Designing an antibody Fv against a BolA protein

The target is a BolA protein from Saprolegniaceae.

Target sequence: MMLRRSGRVATLAAVRSFATTAEESMRASLLKALDATHVQVDDISGGCGSMYKIEVVSPAFEGKSRVAQHRLVNEVIKEEIGGMHGLTVKTWTPAQYKPAA

Starting heavy (HC) and light (LC) chains, each numbered sequentially: VH: DVQLQESGPSLVKPSQTLSLTCSVTGDSNPKSLLSWIRKFPGNRLEYMGFVNADEIYYYNPSLKSRISITRDTSKNQYYLDLNSVTTEDTATYYCANNPAEYWGQGTLVTVSA VL: DIVLTQSPATLSVTPGNSVSLSCRASQSVGNLLHWYQQKSHESPRLLIKYRSTRLSGIPSRFSGSGSGTDFTLSINSVETEDFGMYFCQQILGLSSTFGGGTKLEIK

Folding the sequences together gives this model.
Amino acid sequence: MMLRRSGRVATLAAVRSFATTAEESMRASLLKALDATHVQVDDISGGCGSMYKIEVVSPAFEGKSRVAQHRLVNEVIKEEIGGMHGLTVKTWTPAQYKPAA
Amino acid sequence: DVQLQESGPSLVKPSQTLSLTCSVTGDSNPKSLLSWIRKFPGNRLEYMGFVNADEIYYYNPSLKSRISITRDTSKNQYYLDLNSVTTEDTATYYCANNPAEYWGQGTLVTVSA
Amino acid sequence: DIVLTQSPATLSVTPGNSVSLSCRASQSVGNLLHWYQQKSHESPRLLIKYRSTRLSGIPSRFSGSGSGTDFTLSINSVETEDFGMYFCQQILGLSSTFGGGTKLEIK
């Protein structure tokens, strides 16, 4: 695994040469596996790694129910879910996420 | 349509740095990943790593100390640097989107003394 | 790394016959598997994504099936343009891996 697990919060500059958190690792996995156009992963447990909020926009969700969309997300992060006590997932297709204007 | 095209030297000496450019033209998803993949003699494919528009990147652990993948957002160009090459790095190098529906034509790089 | 083993290494077939190509993963990858074709002097071509979704323009004679560790690419009534190399790719891991390929050739 090329990503570091130091637990440090990544900078807000949107450029991360080395991943240092589980957030960064899950974000990269979702971007790659689901061809996602937007991924947000937030540790909402104050850095303890036990509670997360995950938002994913992906064309892989088109034509799928919300349950099926969440199942795809869970499949990608299956190993990480084992260490969580709580997880909130929100999913959109690209059309749903961008204003219709 | 999206087109990808690799460019760079076809011959590199051992211990030097292999440097390649991937130029992307046409209507591409600016959020999509750009991957580098190589094909060795004997048809073995190796995924080298990726970078996206937000400079989130990943490098194959087998290459991690030797590889750099970067992007110039203003030119829609992506770069592969592989340092300290050996003859075992002789391969055809490709850039591709994700999922890899579009591939460059590939460039054969030979590492030879 | 997740190892993908493709079999057979070479498959000789008369056009018009149907074939199945196997890809086996060393651990479960769910449905996160892609199939590619590569003809001589060409770049790889994505045929099937996520186990069974055919890309636009791919003939319906191509289909993907399986899940977990065992995957199959089926080609019904092989045509002469189908000869070439076929690769599977798992996409569960950040460092995706490819199978060693199956060469489909004329008998």
């Amino acid at each position: 695994m090329m990503l570091r697990r130091s637990g440090r919060v990544a900078t807000l500059a949107a450029v991360r040469s080395f991943a240092t958190t589980a957030e960064e690792s899950m974000r990269a996995s979702l971007l790659k596996a689901l061809d996602a156009t937007h991924v947000q992963v937030d540790d909402i447990s104050g850095g303890c790694g036990s509670m997360y909020k995950i938002e994913v926009v992906s064309p892989a969700f088109e034509g799928k129910s919300r349950v099926a969309q969440h199942r795809l997300v869970n499949e990608v992060i299956k190993e990480e879910i084992g260490g969580m006590h709580g997880l909130t997932v929100k999913t959109w297709t690209p059309a749903q996420y961008k204003p219709a204007a | 349509d999206v087109q990808l095209q690799e460019s760079g030297p076809s011959l590199v000496k051992p211990s030097q740095t292999l440097s390649l450019t991937c130029s992307v033209t046409g209507d591409s998803n600016p959020k999509s990943l750009l991957s580098w993949i190589r094909k060795f003699p004997g048809n073995r494919l190796e995924y080298m790593g990726f970078v996206n528009a937000d400079e989130i990147y990943y490098y194959n652990p087998s290459l991690k100390s030797r590889i750099s993948i970067t992007r110039d957002t203003s030119k829609n160009q992506y770069y592969l640097d592989l340092n300290s090459v050996t003859t075992e790095d002789t391969a055809t190098y490709y850039c591709a989107n994700n999922p890899a529906e579009y591939w460059g034509q590939g460039t054969l790089v030979t590492v030879s003394a | 790394d997740i190892v993908l083993t493709q079999s057979p290494a070479t498959l000789s077939v008369t056009p018009g016959n149907s074939v199945s190509l196997s890809c086996r993963a060393s651990q479960s990858v769910g449905n996160l598997l892609h199939w590619y074709q590569q003809k001589s002097h060409e770049s790889p071509r994505l045929l099937i994504k996520y186990r069974s979704t055919r890309l636009s323009g791919i003939p319906s004679r191509f289909s993907g099936s399986g899940s977990g560790t065992d995957f199959t690419l089926s080609i019904n009534s092989v045509e002469t343009e189908d000869f070439g190399m076929y690769f599977c790719q798992q996409i569960l891991g950040l460092s995706s891996t490819f199978g060693g390929g199956t060469k489909l050739e004329i008998k």

All structures and binding outcomes here are computed predictions, not measurements.

1. What happens with HC Y58→S and Y59→H, two CDR-H2 tyrosines that make no lasting contact with the target? Prediction: the pair is tolerated. The binder shifts, but neither new residue engages the target, which probably explains the indifference. The starting design remains the running best.

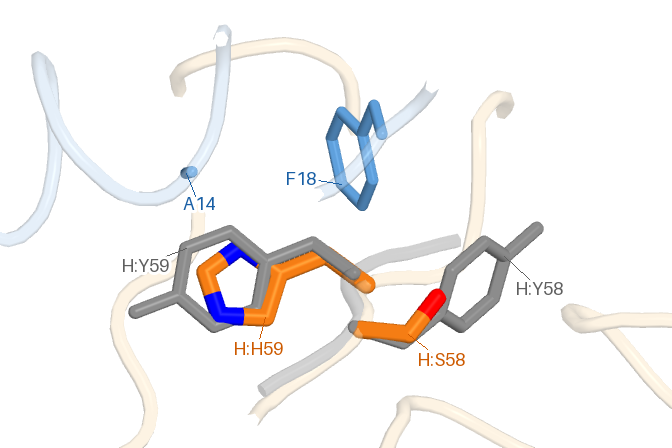
HC Y58→S and Y59→H near target A14 and F18, with old side chains gray, new ones orange and target residues blue. Throughout, dashed lines are the polar contacts of just the one model drawn; the text counts only contacts that most of the models share.

2. HC L33 lies against target K32, while LC I91 grazes target K32 and A33. How do HC L33→W and LC I91→L fare? Prediction: computed binding goes down sharply, and the mutant has no reliable pose. Tryptophan may crowd the lysine, though either substitution could be responsible.

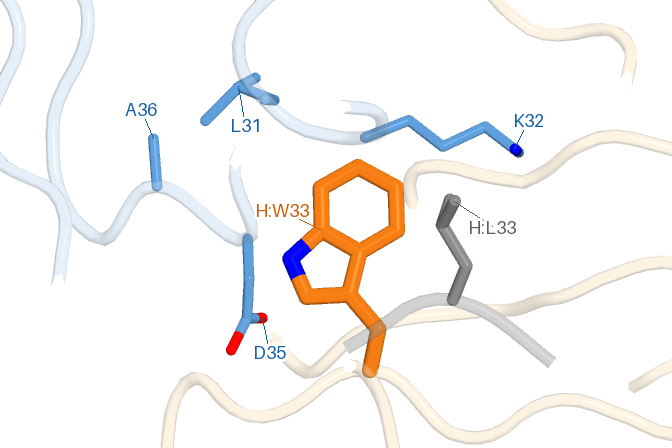
HC L33→W with target L31, K32, D35 and A36.

3. What about HC Y57→F and P99→R, where the tyrosine rests on target R16 and the CDR-H3 proline on target D35? Prediction: computed binding is about the same, so neither is kept. HC F57 now meets target A14, and HC R99 touches target D35 and forms a backbone hydrogen bond to it, without a salt bridge. Contacts gained and lost elsewhere may cancel out.

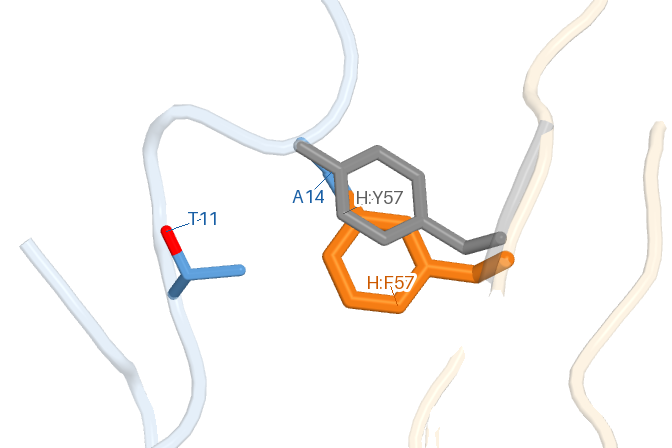
HC Y57→F with target T11 and A14.

4. HC E55 skims target A14, V15 and R16, and LC Y50 hydrogen-bonds to the backbone of target A33. What do HC E55→W and LC Y50→L do? Prediction: both together are tolerated, leaving the running best unchanged. The tryptophan finds no steady partner, and the leucine only brushes target A33 and A60. The tyrosine's hydrogen bond seems dispensable here, perhaps offset by new packing on target K32 and A33.

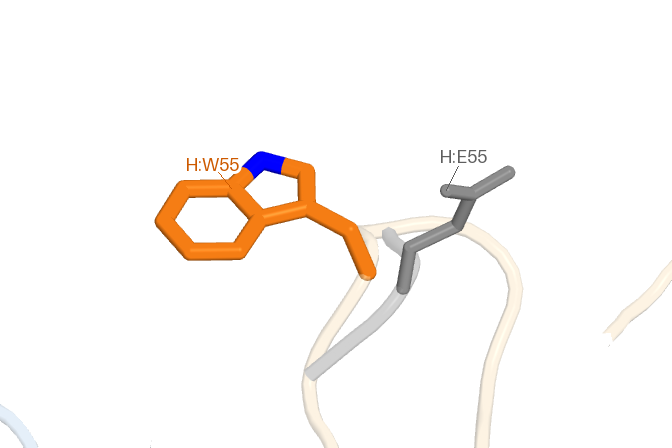
HC E55→W, with no target residue near enough to show.

5. HC F50 presses on target K32, and LC L92 lightly touches target E75 and V76. What follows from HC F50→I with LC L92→A? Prediction: this mutant is expected to reduce affinity, and its placement is uncertain. Both side chains shrink, and losing a flat ring beside the lysine's hydrocarbon stem is one plausible cost.

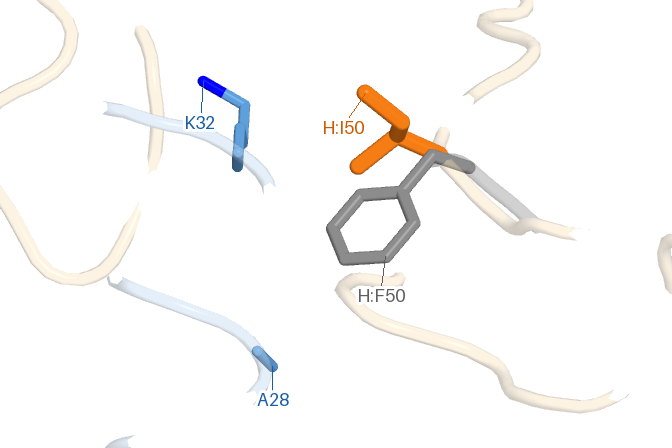
HC F50→I with target A28 and K32.

6. In CDR-L3, LC I91 and S96 both graze target K32, and the isoleucine also reaches target A33. How does the binder take LC I91→R and S96→N? Prediction: the pair is severely damaging, with no trustworthy pose. A positive arginine next to a lysine could be repulsive, but the asparagine's part cannot be separated.

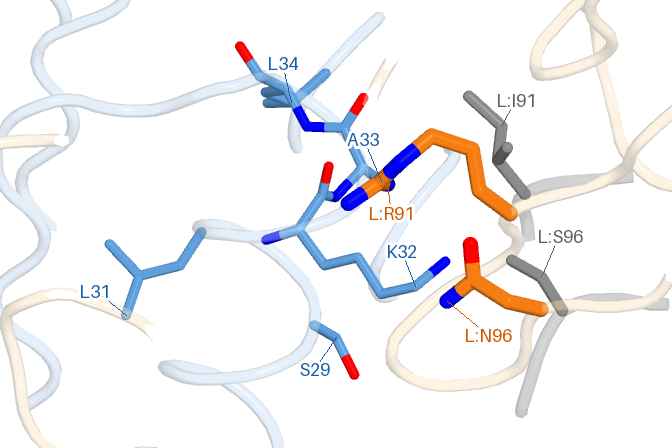
LC I91→R and S96→N beside target S29 and L31 through L34.

7. What comes of HC Y59→F, at a position without steady contact, and LC L94→I, where leucine sits on target A28 and K32? Prediction: the substitutions are expected to hurt badly, and no convincing pose emerges. Since HC 59 accepted histidine earlier, suspicion falls on LC 94, where branching nearer the backbone may fit poorly against the target helix.

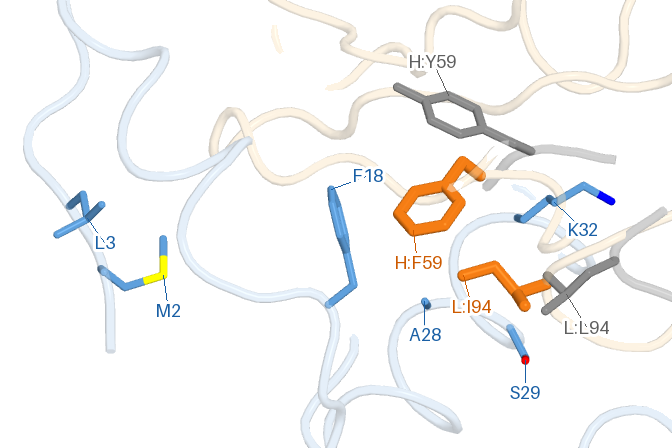
LC L94→I and HC Y59→F with target residues including F18, A28 and K32.

8. In CDR-L1, LC G30 just reaches target E75, and LC N31 makes a backbone hydrogen bond with it. What is the effect of LC G30→S and N31→S? Prediction: the pair is advantageous and becomes the running best. LC S30 packs against target E75, while LC S31 loses the hydrogen bond and only brushes target L72. Small polar side chains may suit this helix face, although the pose also moves and neither serine can be credited alone.

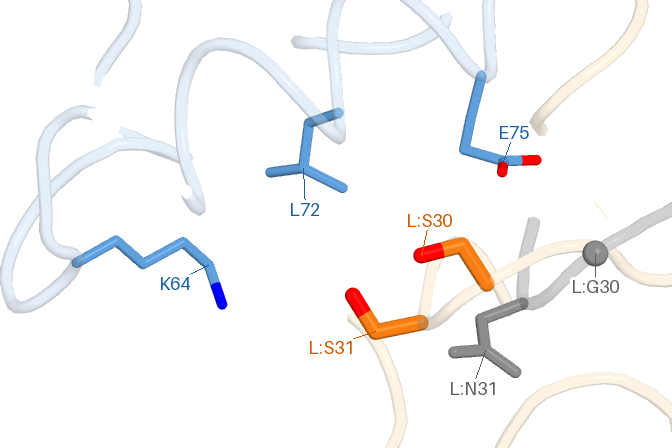
LC G30→S and N31→S with target K64, L72 and E75.

9. With LC S31 skimming target L72 and LC L94 now covering target A28, S29 and K32, what do LC S31→D and L94→F bring? Prediction: computed binding goes down. The aspartate forms a salt bridge with target K64, but the phenylalanine makes only glancing contacts, including target S29 and K32. Losing the leucine's snug fit may outweigh the new charge pair.

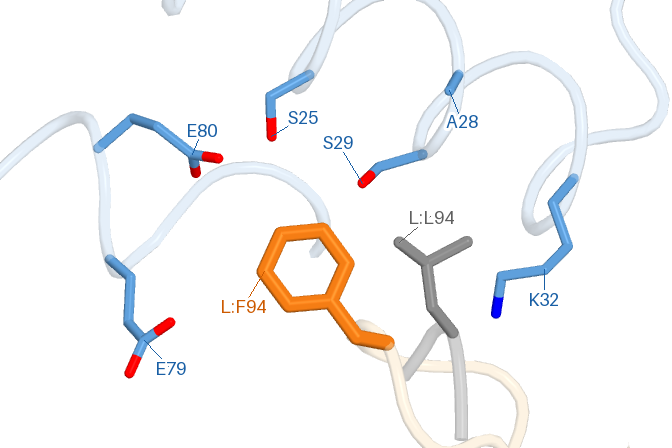
LC L94→F with target residues including A28, S29 and K32.

10. HC F50 contacts target A28 and K32, and HC I56 contacts target R27 and A28. What happens with HC F50→M and I56→L? Prediction: the mutant is expected to diminish binding. The methionine lies on target L31 and K32, and the leucine moves to target T37 and H38. HC L33 and Y47 both let go of target K32, suggesting that the cluster around this lysine is disturbed.

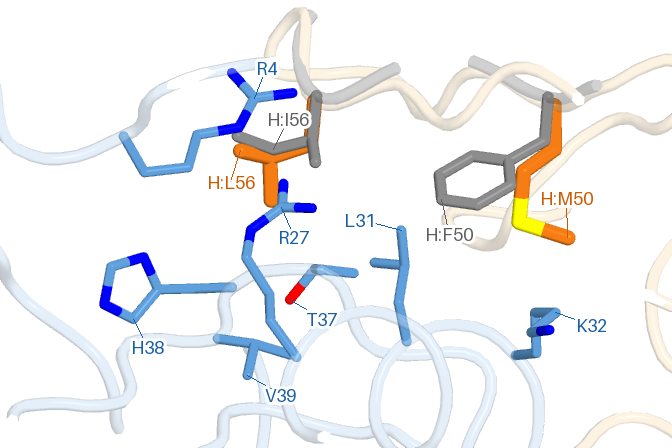
HC F50→M and I56→L with target residues including R27, L31, K32, T37 and H38.

11. What about HC N52→I, where asparagine grazes target L31, together with LC L94→E, again at the contact with target A28, S29 and K32? Prediction: a steep fall in computed binding, with no dependable pose. Glutamate might seem a match for the lysine, but all three replacements of LC L94 appear in weaker mutants, hinting that the leucine's shape matters more. The isoleucine may contribute too.

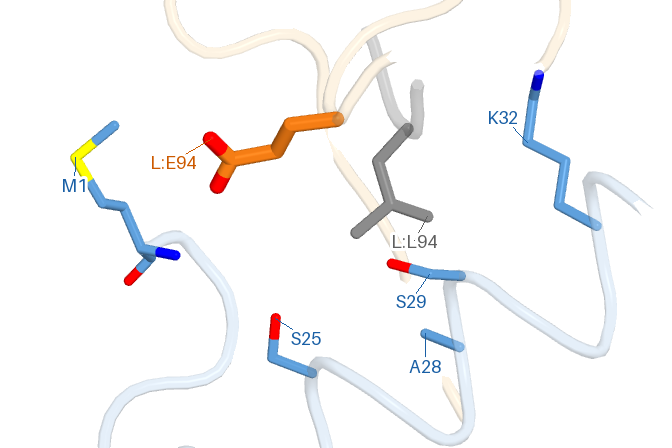
LC L94→E with target residues including A28, S29 and K32.

12. HC F50 rests on target A28 and K32, while HC E55 brushes target V15. How do HC F50→Q and E55→H perform? Prediction: they are expected to hurt. The glutamine scarcely reaches target K32, the histidine has no stable contact, and HC N98 loses its hydrogen bond to the target K32 backbone. As HC 55 tolerated tryptophan, the missing ring at HC 50 is the likelier cause.

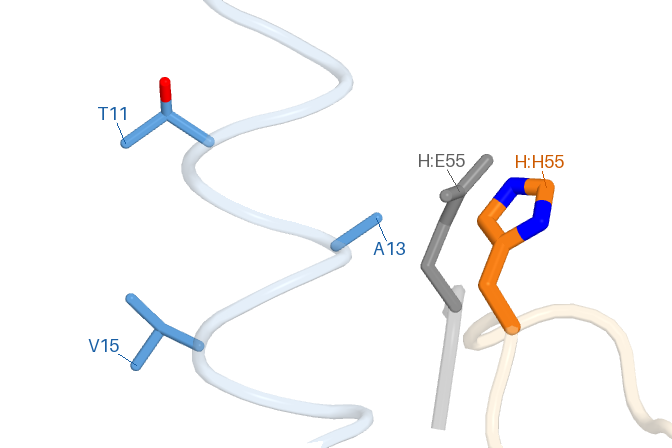
HC E55→H with target T11, A13 and V15.

13. HC N52 lightly touches target L31, and HC N98 hydrogen-bonds to the target K32 backbone. What do HC N52→F and N98→G do? Prediction: they boost binding greatly, giving a new running best. The phenylalanine packs on target L31, while the glycine gives up the hydrogen bond and merely grazes target D35. In the shifted pose, HC E55 and D81 form salt bridges with target R27 and R5, respectively, and LC S31 gains a backbone hydrogen bond with target E75. Covering a leucine with a ring plausibly helps, though the glycine may be what lets the binder resettle.

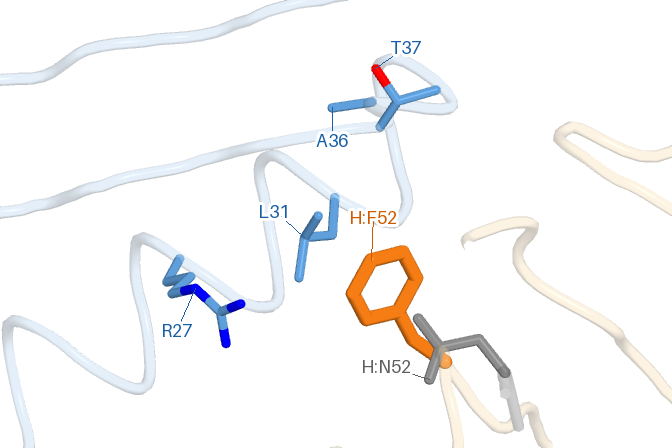
HC N52→F with target R27, L31, A36 and T37.

14. HC F50 leans on target K32, and LC L32 on target E75 and V76. What results from HC F50→L and LC L32→Y? Prediction: the combination is expected to reduce affinity drastically, and the pose is unresolved. This is the fourth non-aromatic replacement of HC F50 in a weaker mutant, although tyrosine could also be too bulky for its site.

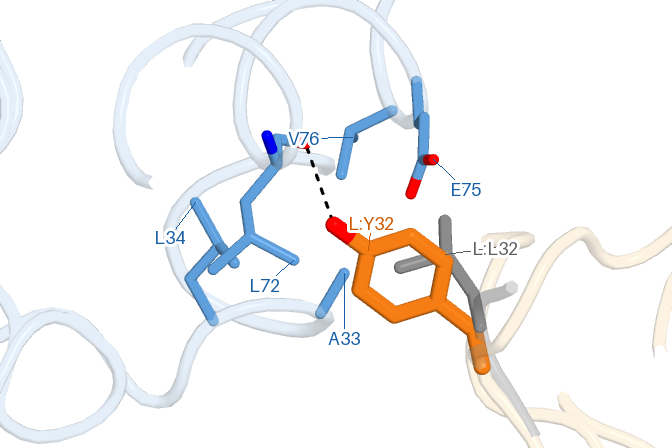
LC L32→Y with target A33, L34, L72, E75 and V76.

15. HC P99 sits against target D35, and LC I91 now packs on target A33. What is the effect of HC P99→G and LC I91→M? Prediction: computed binding goes up, and both are kept. The glycine makes a backbone hydrogen bond to target D35, and the methionine stays on target A33. HC F52 extends to target T37, while the salt bridge to target R5 disappears. Arginine at HC 99 also made a backbone bond without a net gain, so added flexibility at either position may matter more.

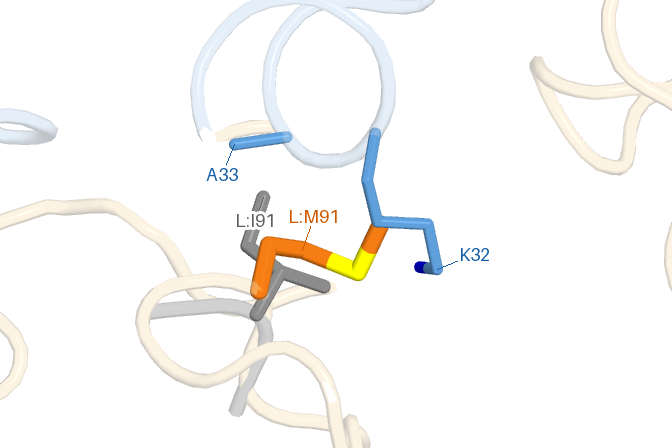
LC I91→M with target K32 and A33.

Mutant 15 is the best design overall, carrying HC N52→F, N98→G and P99→G with LC G30→S, N31→S and I91→M. It is predicted to bind far better than the start, through a confidently modelled interface.

Final sequences: VH: DVQLQESGPSLVKPSQTLSLTCSVTGDSNPKSLLSWIRKFPGNRLEYMGFVFADEIYYYNPSLKSRISITRDTSKNQYYLDLNSVTTEDTATYYCANGGAEYWGQGTLVTVSA VL: DIVLTQSPATLSVTPGNSVSLSCRASQSVSSLLHWYQQKSHESPRLLIKYRSTRLSGIPSRFSGSGSGTDFTLSINSVETEDFGMYFCQQMLGLSSTFGGGTKLEIK

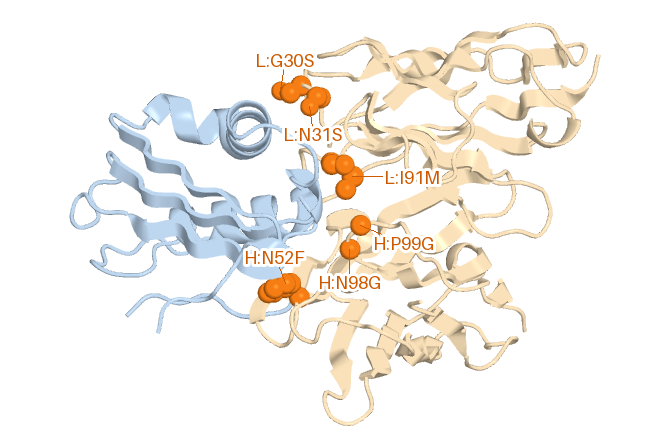
The final complex, with the target pale blue, the binder pale orange and side chains changed from the start as orange spheres.

What does this target want? The predictions favor surrounding target K32 with hydrophobic and aromatic side chains: HC L33, Y47 and F50 and LC L94, with LC S96 supplying a hydrogen bond. Nearby, they favor phenylalanine at HC 52 over target L31 and T37, HC I56 and E55 at target R27, methionine at LC 91 against target A33, and glycines at HC 98 and 99 near target D35. On the helix bearing target E75 and V76, they favor serines at LC 30 and 31 beside leucines at LC 32 and 92.

The predictions argue against replacing HC F50 or LC L94, adding bulk at HC 33 or LC 32, and placing a charge at LC 91 or 94. Every substitution was tried in a pair, so these preferences for single positions remain inferences.